Target, 8-oxo-dGTP diphosphatase from Caldalkalibacillus (possibly one domain of it): MFAYTLCFIRRDNHILMLNRAKAPWQGMWNGIGGKIDPGESPDTSMKREIAEEAGLNIEPVLRGCVTWNVDHARYGGMYVYTAELDIDIPYITPKKNDEGILDWKPISWVLDPENLGIVSNIPKFLPALFEEQRMYEHHCVYRGNRLVDYVRKQWAPNLIKG

Starting design, a 76-residue minibinder: MSAFERFSREQKEEAVAFLRKKFPEHKEKLQVENLTDDELERLADFYQYYKERGPEEAEPALNSIYEHILALIEQR

The two are predicted to dock like this:
């Protein structure tokens, strides 16, 4: 089981982004998520993190996973989810929490290749999460902090939710 | 995109044997036939790093490749 979950909450043409107050990626914009607790399923973890970090009770949908290899040595992974916030539900940002600052960002801003304020792998995998039915493993290769390769592969996990 | 794998079957088998020796509690799961070509390539890539850098440098990263491979196996 991968150790982390990540979710991109969408409302209309915006994604709820978190500017991280803590390492890793301190000061950069990412989705909502965190470490899976011992004995916790990825789905339960993702719903818990959304409630804790955003104060929202919405249903996350598994859309794939992101894995990485840093300097041939450090391997890891996370389950990646999307969720929808009904346009009729008010949610005002910027909003501070213990993890940083939440803010609604236009999807075009998140995907802009000139945007150095977001985690560098997000523009590689994010479009597939909203646009494709098939799930992928998005494998990211780093040398230090620099993303040097990206490959996606079909992924069919046995993590079926009843 | 390369059409060829970086590592031979023998190198992949050596990498699996290495991981099985380090983590014997999961040796039933850690078999060549239970791993995809991509997973074998990642394990062989790590084992090449381990051999080149030596145990002192590479040992701290051993748990990361182990947990990564197990996560991929267990989800299938």
């Amino acid at each position: 089981m991968f150790a982390y979950t990540l979710c991109f909450i969408r409302r209309d043409n915006h994604i709820l982004m978190l500017n991280r107050a803590k390492a890793p990626w301190q000061g950069m914009w990412n989705g909502i998520g965190g470490k899976i607790d011992p004995g916790e399923s990825p789905d339960t973890s993702m719903k818990r993190e959304i409630a804790e970090e955003a104060g929202l009770n919405i249903e996350p949908v598994l859309r794939g996973c992101v894995t990485w290899n840093v300097d041939h040595a450090r391997y890891g992974g996370m389950y990646v989810y999307t969720a929808e916030l009904d346009i009729d539900i008010p949610y005002i940002t910027p909003k501070k929490n213990d993890e940083g600052i939440l803010d609604w960002k236009p999807i075009s801003w998140v995907l802009d290749p000139e945007n150095l304020g977001i985690v560098s792998n997000i523009p590689k995998f994010l479009p597939a999460l909203f646009e494709e039915q098939r799930m992928y493993e998005h494998h990211c290769v780093y040398r230090g902090n620099r993303l040097v390769d990206y490959v996606r592969k079909q992924w069919a996990p046995n993590l079926i939710k009843g | 995109m390369s059409a060829f794998e970086r590592f031979s079957r023998e190198q992949k088998e050596e990498a699996v044997a290495f991981l099985r020796k380090k983590f014997p509690e999961h040796k039933e799961k850690l078999q060549v036939e239970n791993l995809t070509d991509d997973e074998l390539e990642r394990l062989a890539d790590f084992y090449q790093y381990y051999k080149e850098r030596g145990p002192e440098e590479a040992e701290p990263a051993l748990n990361s490749i182990y947990e990564h491979i197990l996560a991929l196996i267990e989800q299938r």

The site consisted mainly of target strands and adjoining loops, met by two binder helices. Helix 2 ran from the target's charged E137 and K153 to its H72 and A73, while helix 3 reached from A73 to M1, F2, Y79 and N158. Both helices touched the target's Y75. Every structure and binding effect described here was computed, not measured.

## Mutant 1: I65F

The starting design served as the first lead. I65F enlarged a helix 3 side chain that lay against the target's Y75. Predicted affinity fell sharply. F65 still met Y75, but the binder's R42 lost its contacts with that tyrosine, and its D45 lost a hydrogen bond to the target's N69. The ring may have crowded the space shared with helix 2.

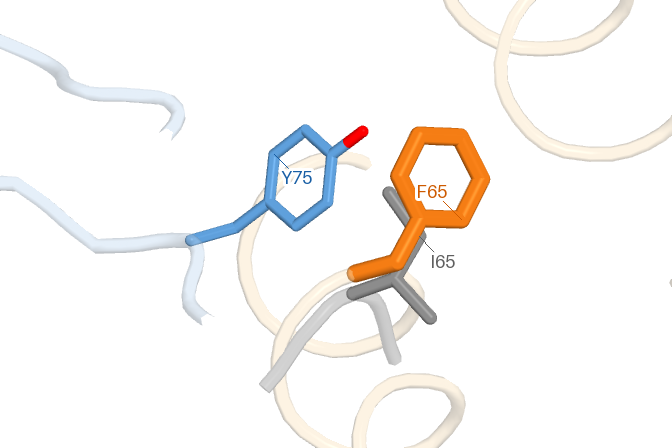
I65F beside the target's Y75, with the old side chain gray, the new one orange and target residues blue. Each close-up shows one of several predicted models, with close polar atoms joined by dashes; the description keeps to bonds found in a majority of the models.

## Mutant 2: R42Y

R42Y replaced a helix 2 arginine that formed a salt bridge with the target's E137, touched Y75 and H139, and made a backbone hydrogen bond with Y75. The calculation strongly disfavored it and gave no reliable binding arrangement. Tyrosine offers no positive charge to pair with glutamate, which probably contributed.

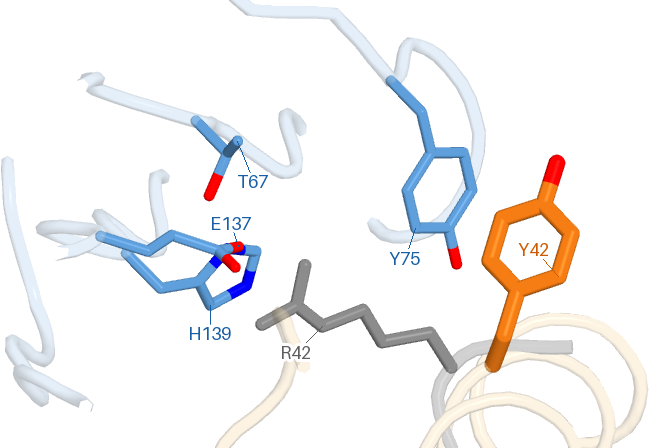
R42Y with the target's T67, Y75, E137 and H139.

## Mutant 3: I65W

I65W put tryptophan in place of the isoleucine resting on the target's Y75. It scored far below the current lead, and its position on the target was uncertain. Together with I65F, this suggested that the spot suited a branched aliphatic side chain better than an aromatic one.

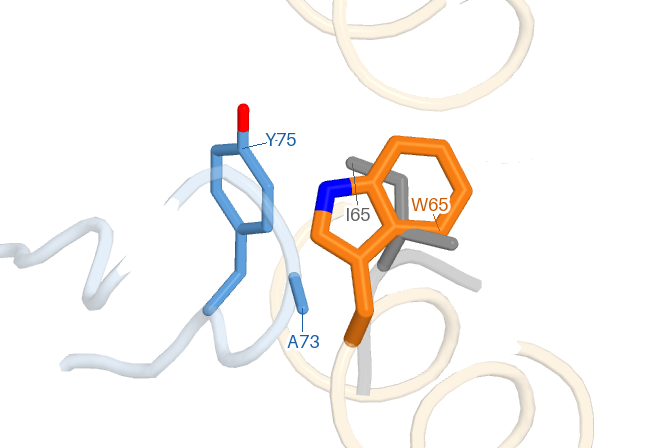
I65W laid onto the earlier design's pose, near the target's A73 and Y75.

## Mutant 4: D38N

D38N neutralized a helix 2 aspartate that touched the target's K153 and formed a salt bridge with it. The mutant was predicted to bind much more weakly, with no dependable model of the complex. Asparagine is nearly the same size as aspartate, so the missing charge was a plausible cause.

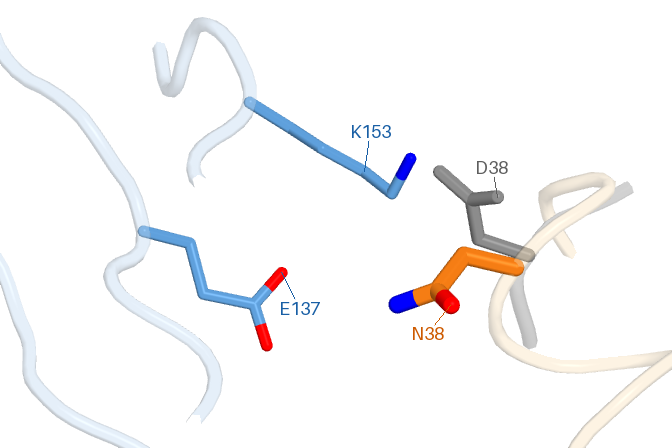
D38N superimposed on the earlier pose, with the target's E137 and K153.

## Mutant 5: D38E

D38E lengthened the same partner of the target's K153 by a methylene group while keeping its charge. The predicted effect was strongly negative, and the binder could not be placed with confidence. Charge alone thus seemed insufficient: a longer side chain might misalign with the lysine or approach the target's acidic E137.

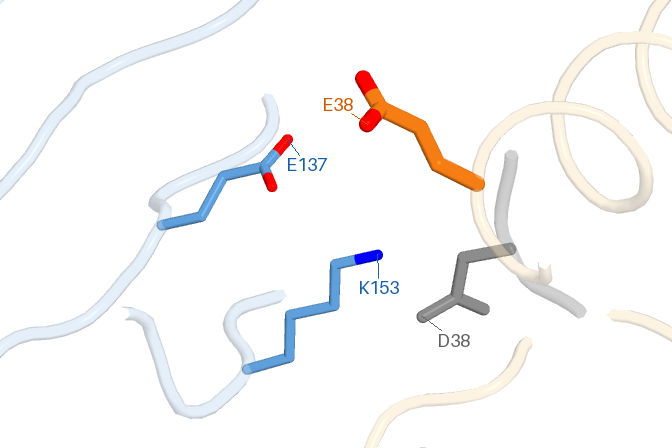
D38E near the target's E137 and K153.

## Mutant 6: Q75F

Q75F altered the end of helix 3, where glutamine touched the target's F2 and Y79, hydrogen-bonded to Y79 and made a backbone-to-backbone hydrogen bond with N158. Predicted affinity dropped steeply, and no convincing complex emerged. Despite the aromatic neighbors, phenylalanine may have been too bulky, and its ring could not replace the amide's hydrogen bond.

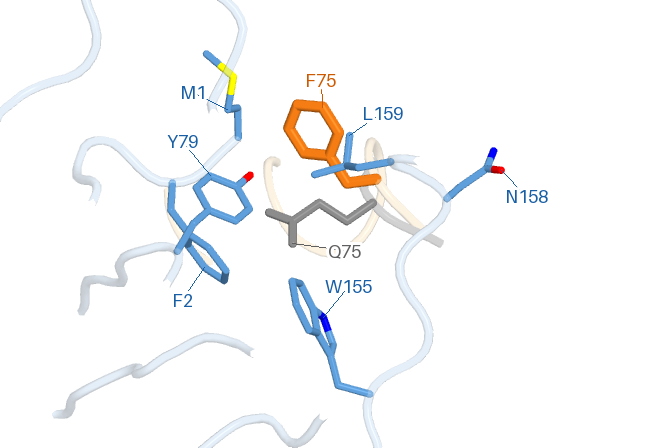
Q75F overlaid on the earlier pose, among the target's F2, Y79, W155 and N158.

## Mutant 7: F46R

F46R exchanged a helix 2 phenylalanine, in contact with the target's A73 and Y75, for arginine. It scored far below the current lead and had no well-defined placement. Burying a charge against this uncharged patch would probably be costly.

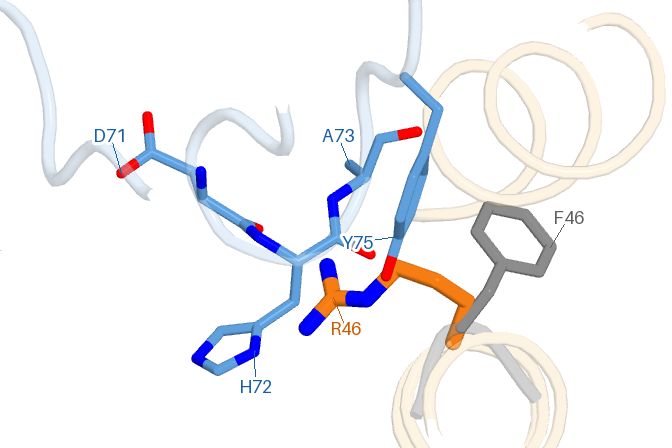
F46R laid onto the earlier pose, near the target's D71, H72, A73 and Y75.

## Mutant 8: Q75N

Q75N shortened the glutamine that contacted the target's F2, Y79 and N158, while retaining its amide. The mutant was predicted to bind more tightly and became the current lead. N75 still touched and hydrogen-bonded to Y79 and now met W155, although the F2 and N158 contacts were absent. Elsewhere, the binder's R42 gained a hydrogen bond to the target's H139. A compact amide apparently fitted beside Y79 better than either a longer amide or a phenyl ring.

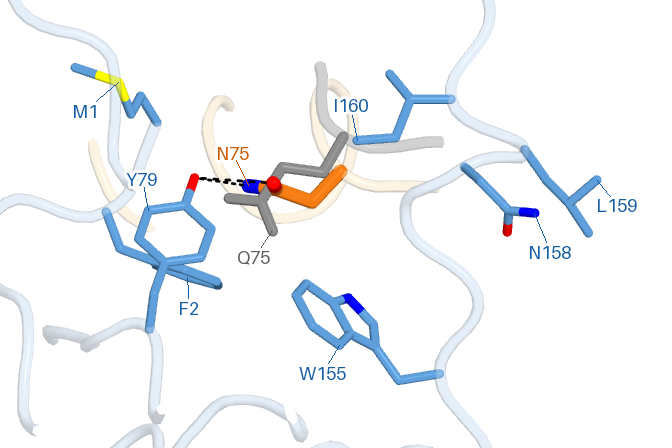
Q75N among the target's F2, Y79, W155 and N158.

## Mutant 9: R76W

On the Q75N background, R76W changed the binder's last residue, which had no persistent contact with the target. The calculation disfavored it heavily and left the binding arrangement unresolved. The contacts did not explain this, though exchanging an exposed charge for a large hydrophobic group can be unfavorable.

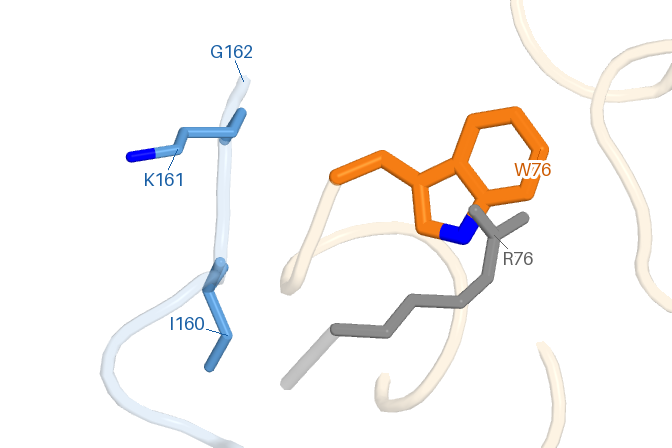
R76W superimposed on the earlier pose, beside the target's I160, K161 and G162.

## Mutant 10: F46H

F46H introduced a smaller, more polar ring where the current lead's phenylalanine touched the target's A73. Predicted affinity fell a long way, and no trustworthy placement was found. As with arginine, a polar side chain seemed a poor match for alanine's methyl group.

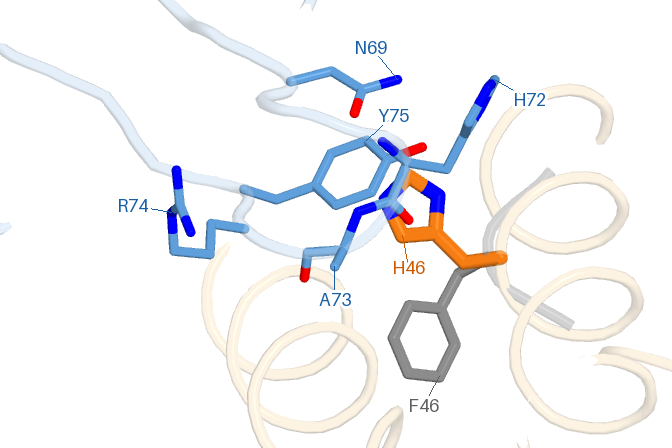
F46H overlaid on the earlier pose, near the target's H72, A73, R74 and Y75.

## Mutant 11: H68R/L72R/I73L

H68R/L72R/I73L changed three residues of helix 3. H68 had lain against the target's T67 and Y75 and hydrogen-bonded to the backbone of G76, L72 had touched F2, and I73 had no lasting target contact. The combined predicted effect was strongly negative, with no credible complex. Two arginines facing an uncharged surface were a possible cause, but no single mutation could be blamed.

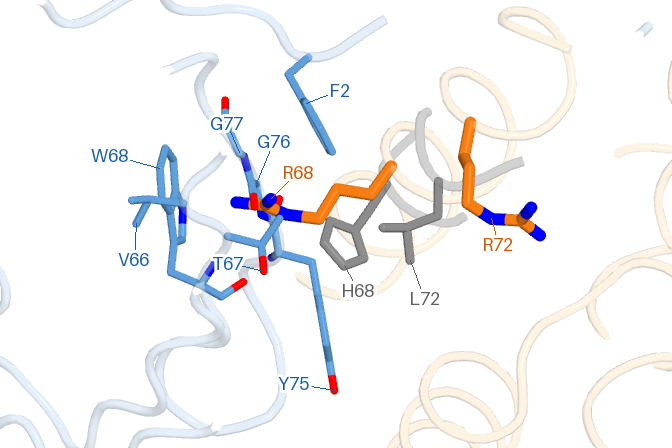
H68R and L72R laid onto the earlier pose, with the target's F2, T67, Y75 and G76.

## Mutant 12: F46Y

F46Y added a hydroxyl to the ring touching the target's A73. The mutant was predicted to bind far more weakly, and its orientation was uncertain. Arginine, histidine and tyrosine all introduced polar atoms here, suggesting a preference for a wholly nonpolar side chain.

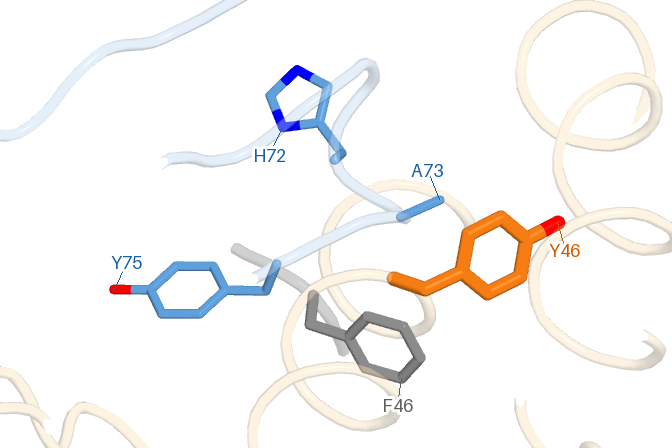
F46Y beside the target's H72, A73 and Y75.

## Mutant 13: H68F

H68F alone replaced the histidine that touched the target's T67 and Y75 and hydrogen-bonded to the G76 backbone. It scored well below the current lead and yielded no reliable complex. Phenylalanine cannot make that hydrogen bond, and in this background its larger ring may not have packed well enough to compensate.

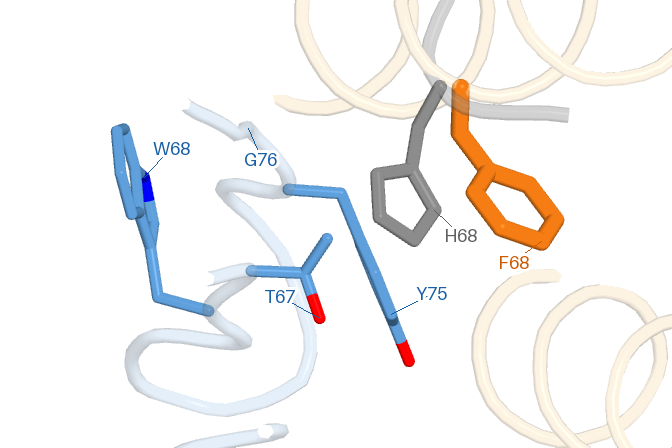
H68F superimposed on the earlier pose, with the target's T67, W68, Y75 and G76.

## Mutant 14: L43A

L43A trimmed a helix 2 leucine that had no regular contact with the target. The calculation favored it, making Q75N/L43A the current lead. A43 made no steady contact either. The binder's D38 no longer sat close to the like-charged target E137, while its R42 lost hydrogen bonds with Y75 and H139. The benefit was presumably indirect, perhaps a small adjustment in helix packing.

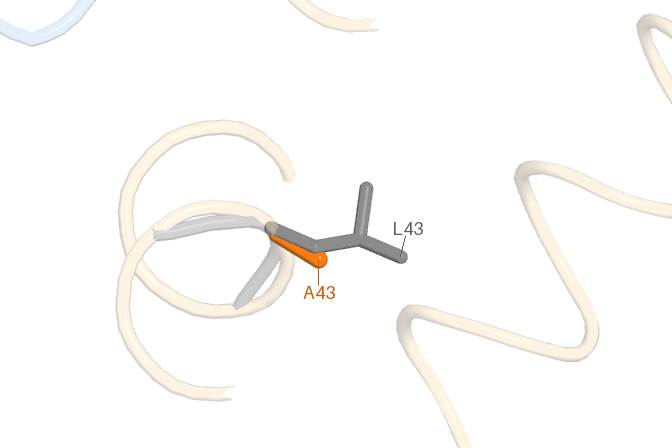
L43A, with no target residue close enough to be drawn.

## Mutant 15: I65F

I65F was revisited with Q75N and L43A in place, again replacing the isoleucine against the target's Y75. Predicted affinity fell steeply. F65 kept that contact, but the binder's D38 lost its salt bridge with K153 and moved near E137. The R42–Y75 packing and D45–N69 hydrogen bond (binder residue first) disappeared, as in mutant 1. New R42–H139 and F46–Y75 contacts evidently did not compensate, and aromatic bulk again seemed to disturb helix 2.

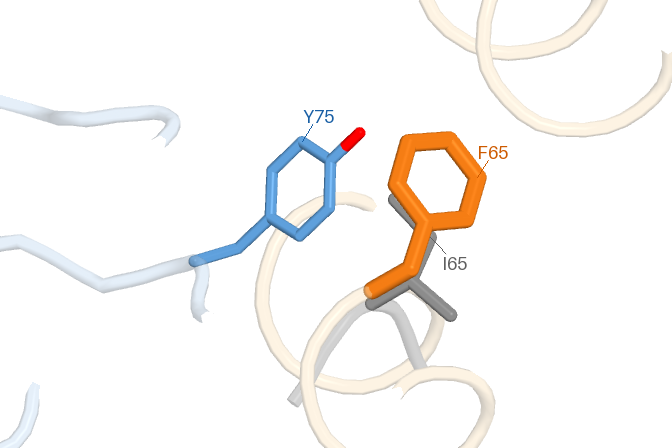
I65F against the target's Y75.

## Mutant 16: H68F

H68F was also applied to the Q75N/L43A lead, whose histidine still contacted the target's T67, Y75 and G76 backbone. The predicted effect was large and negative. This time the ring could be placed, against F2, T67, Y75 and G76, but without the backbone hydrogen bond. Broader packing was apparently not enough in this setting.

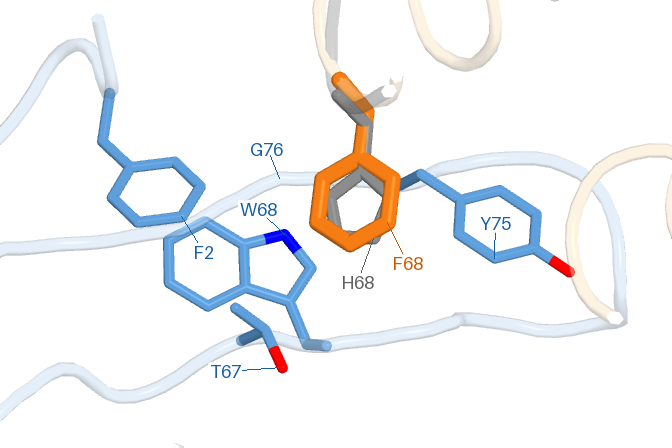
H68F among the target's F2, T67, W68, Y75 and G76.

## Mutant 17: V16A/A61G/H68F

V16A/A61G/H68F combined the same histidine replacement with two smaller residues. V16, in helix 1, had no sustained target contact, whereas A61, in helix 3, rested on the target's A73. The mutant was predicted to bind more tightly and became the current lead.

A16 likewise made no steady contact, G61 only grazed H72, A73 and Y75, and F68 met the same residues as in mutant 16. The binder's F46 regained contact with Y75, its R42 moved from Y75 and H139 onto K153, and its D38 stopped packing against K153 and lay near E137. The smaller residues may have let the helices settle around F68, but neither was tried alone, so the gain belonged to the combination.

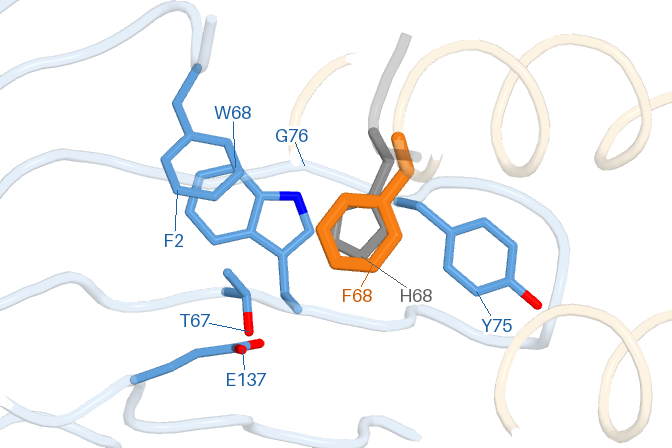
H68F in the triple mutant, with the target's F2, T67, Y75, G76 and E137.

## The resulting design

The best design carried V16A/L43A/A61G/H68F/Q75N. It was predicted to bind far more tightly than the starting design, with a confidently modelled interface.

Final sequence: MSAFERFSREQKEEAAAFLRKKFPEHKEKLQVENLTDDELERAADFYQYYKERGPEEAEPGLNSIYEFILALIENR

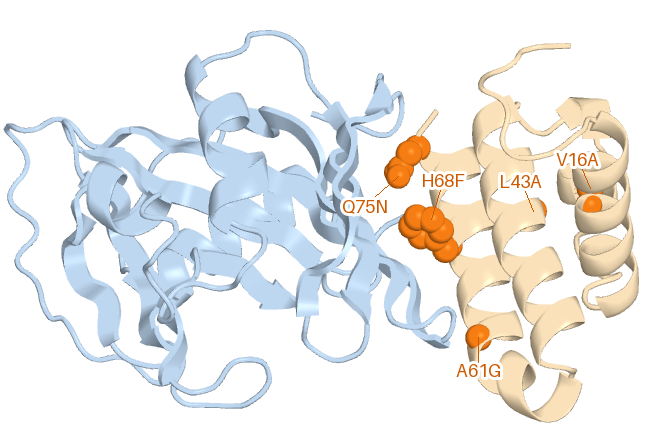
The final complex, with the target pale blue, the binder pale orange and the side chains that differ from the start as orange spheres.

## What the target wants from a binder

The predictions favored nonpolar packing around the target's Y75, supplied by the binder's F46, I65 and F68. Phenylalanine at 68 was favored only alongside V16A/A61G; without them, histidine scored far higher. The binder's A71 and L72 continued this surface over the target's F2.

Polar contacts flanked this center. The calculation preferred aspartate at binder position 38 for the target's K153 and arginine at 42 for E137, even though each also lay near a like charge. At 75 it favored a short amide that hydrogen-bonded to Y79, and in the final model this residue's backbone also bonded to N158. The binder's D45 and Y49 met the target's H72, and its S64 and E74 hydrogen-bonded to the backbones of Y75 and M1, although none of these was varied. Away from the contact surface, alanine was favored over leucine at 43.

The predictions argued against polar groups at binder position 46, aromatic residues at 42, 65, 75 and 76, and a neutral or longer replacement for D38. Arginines at 68 and 72 were also disfavored, though tried only together and with I73L.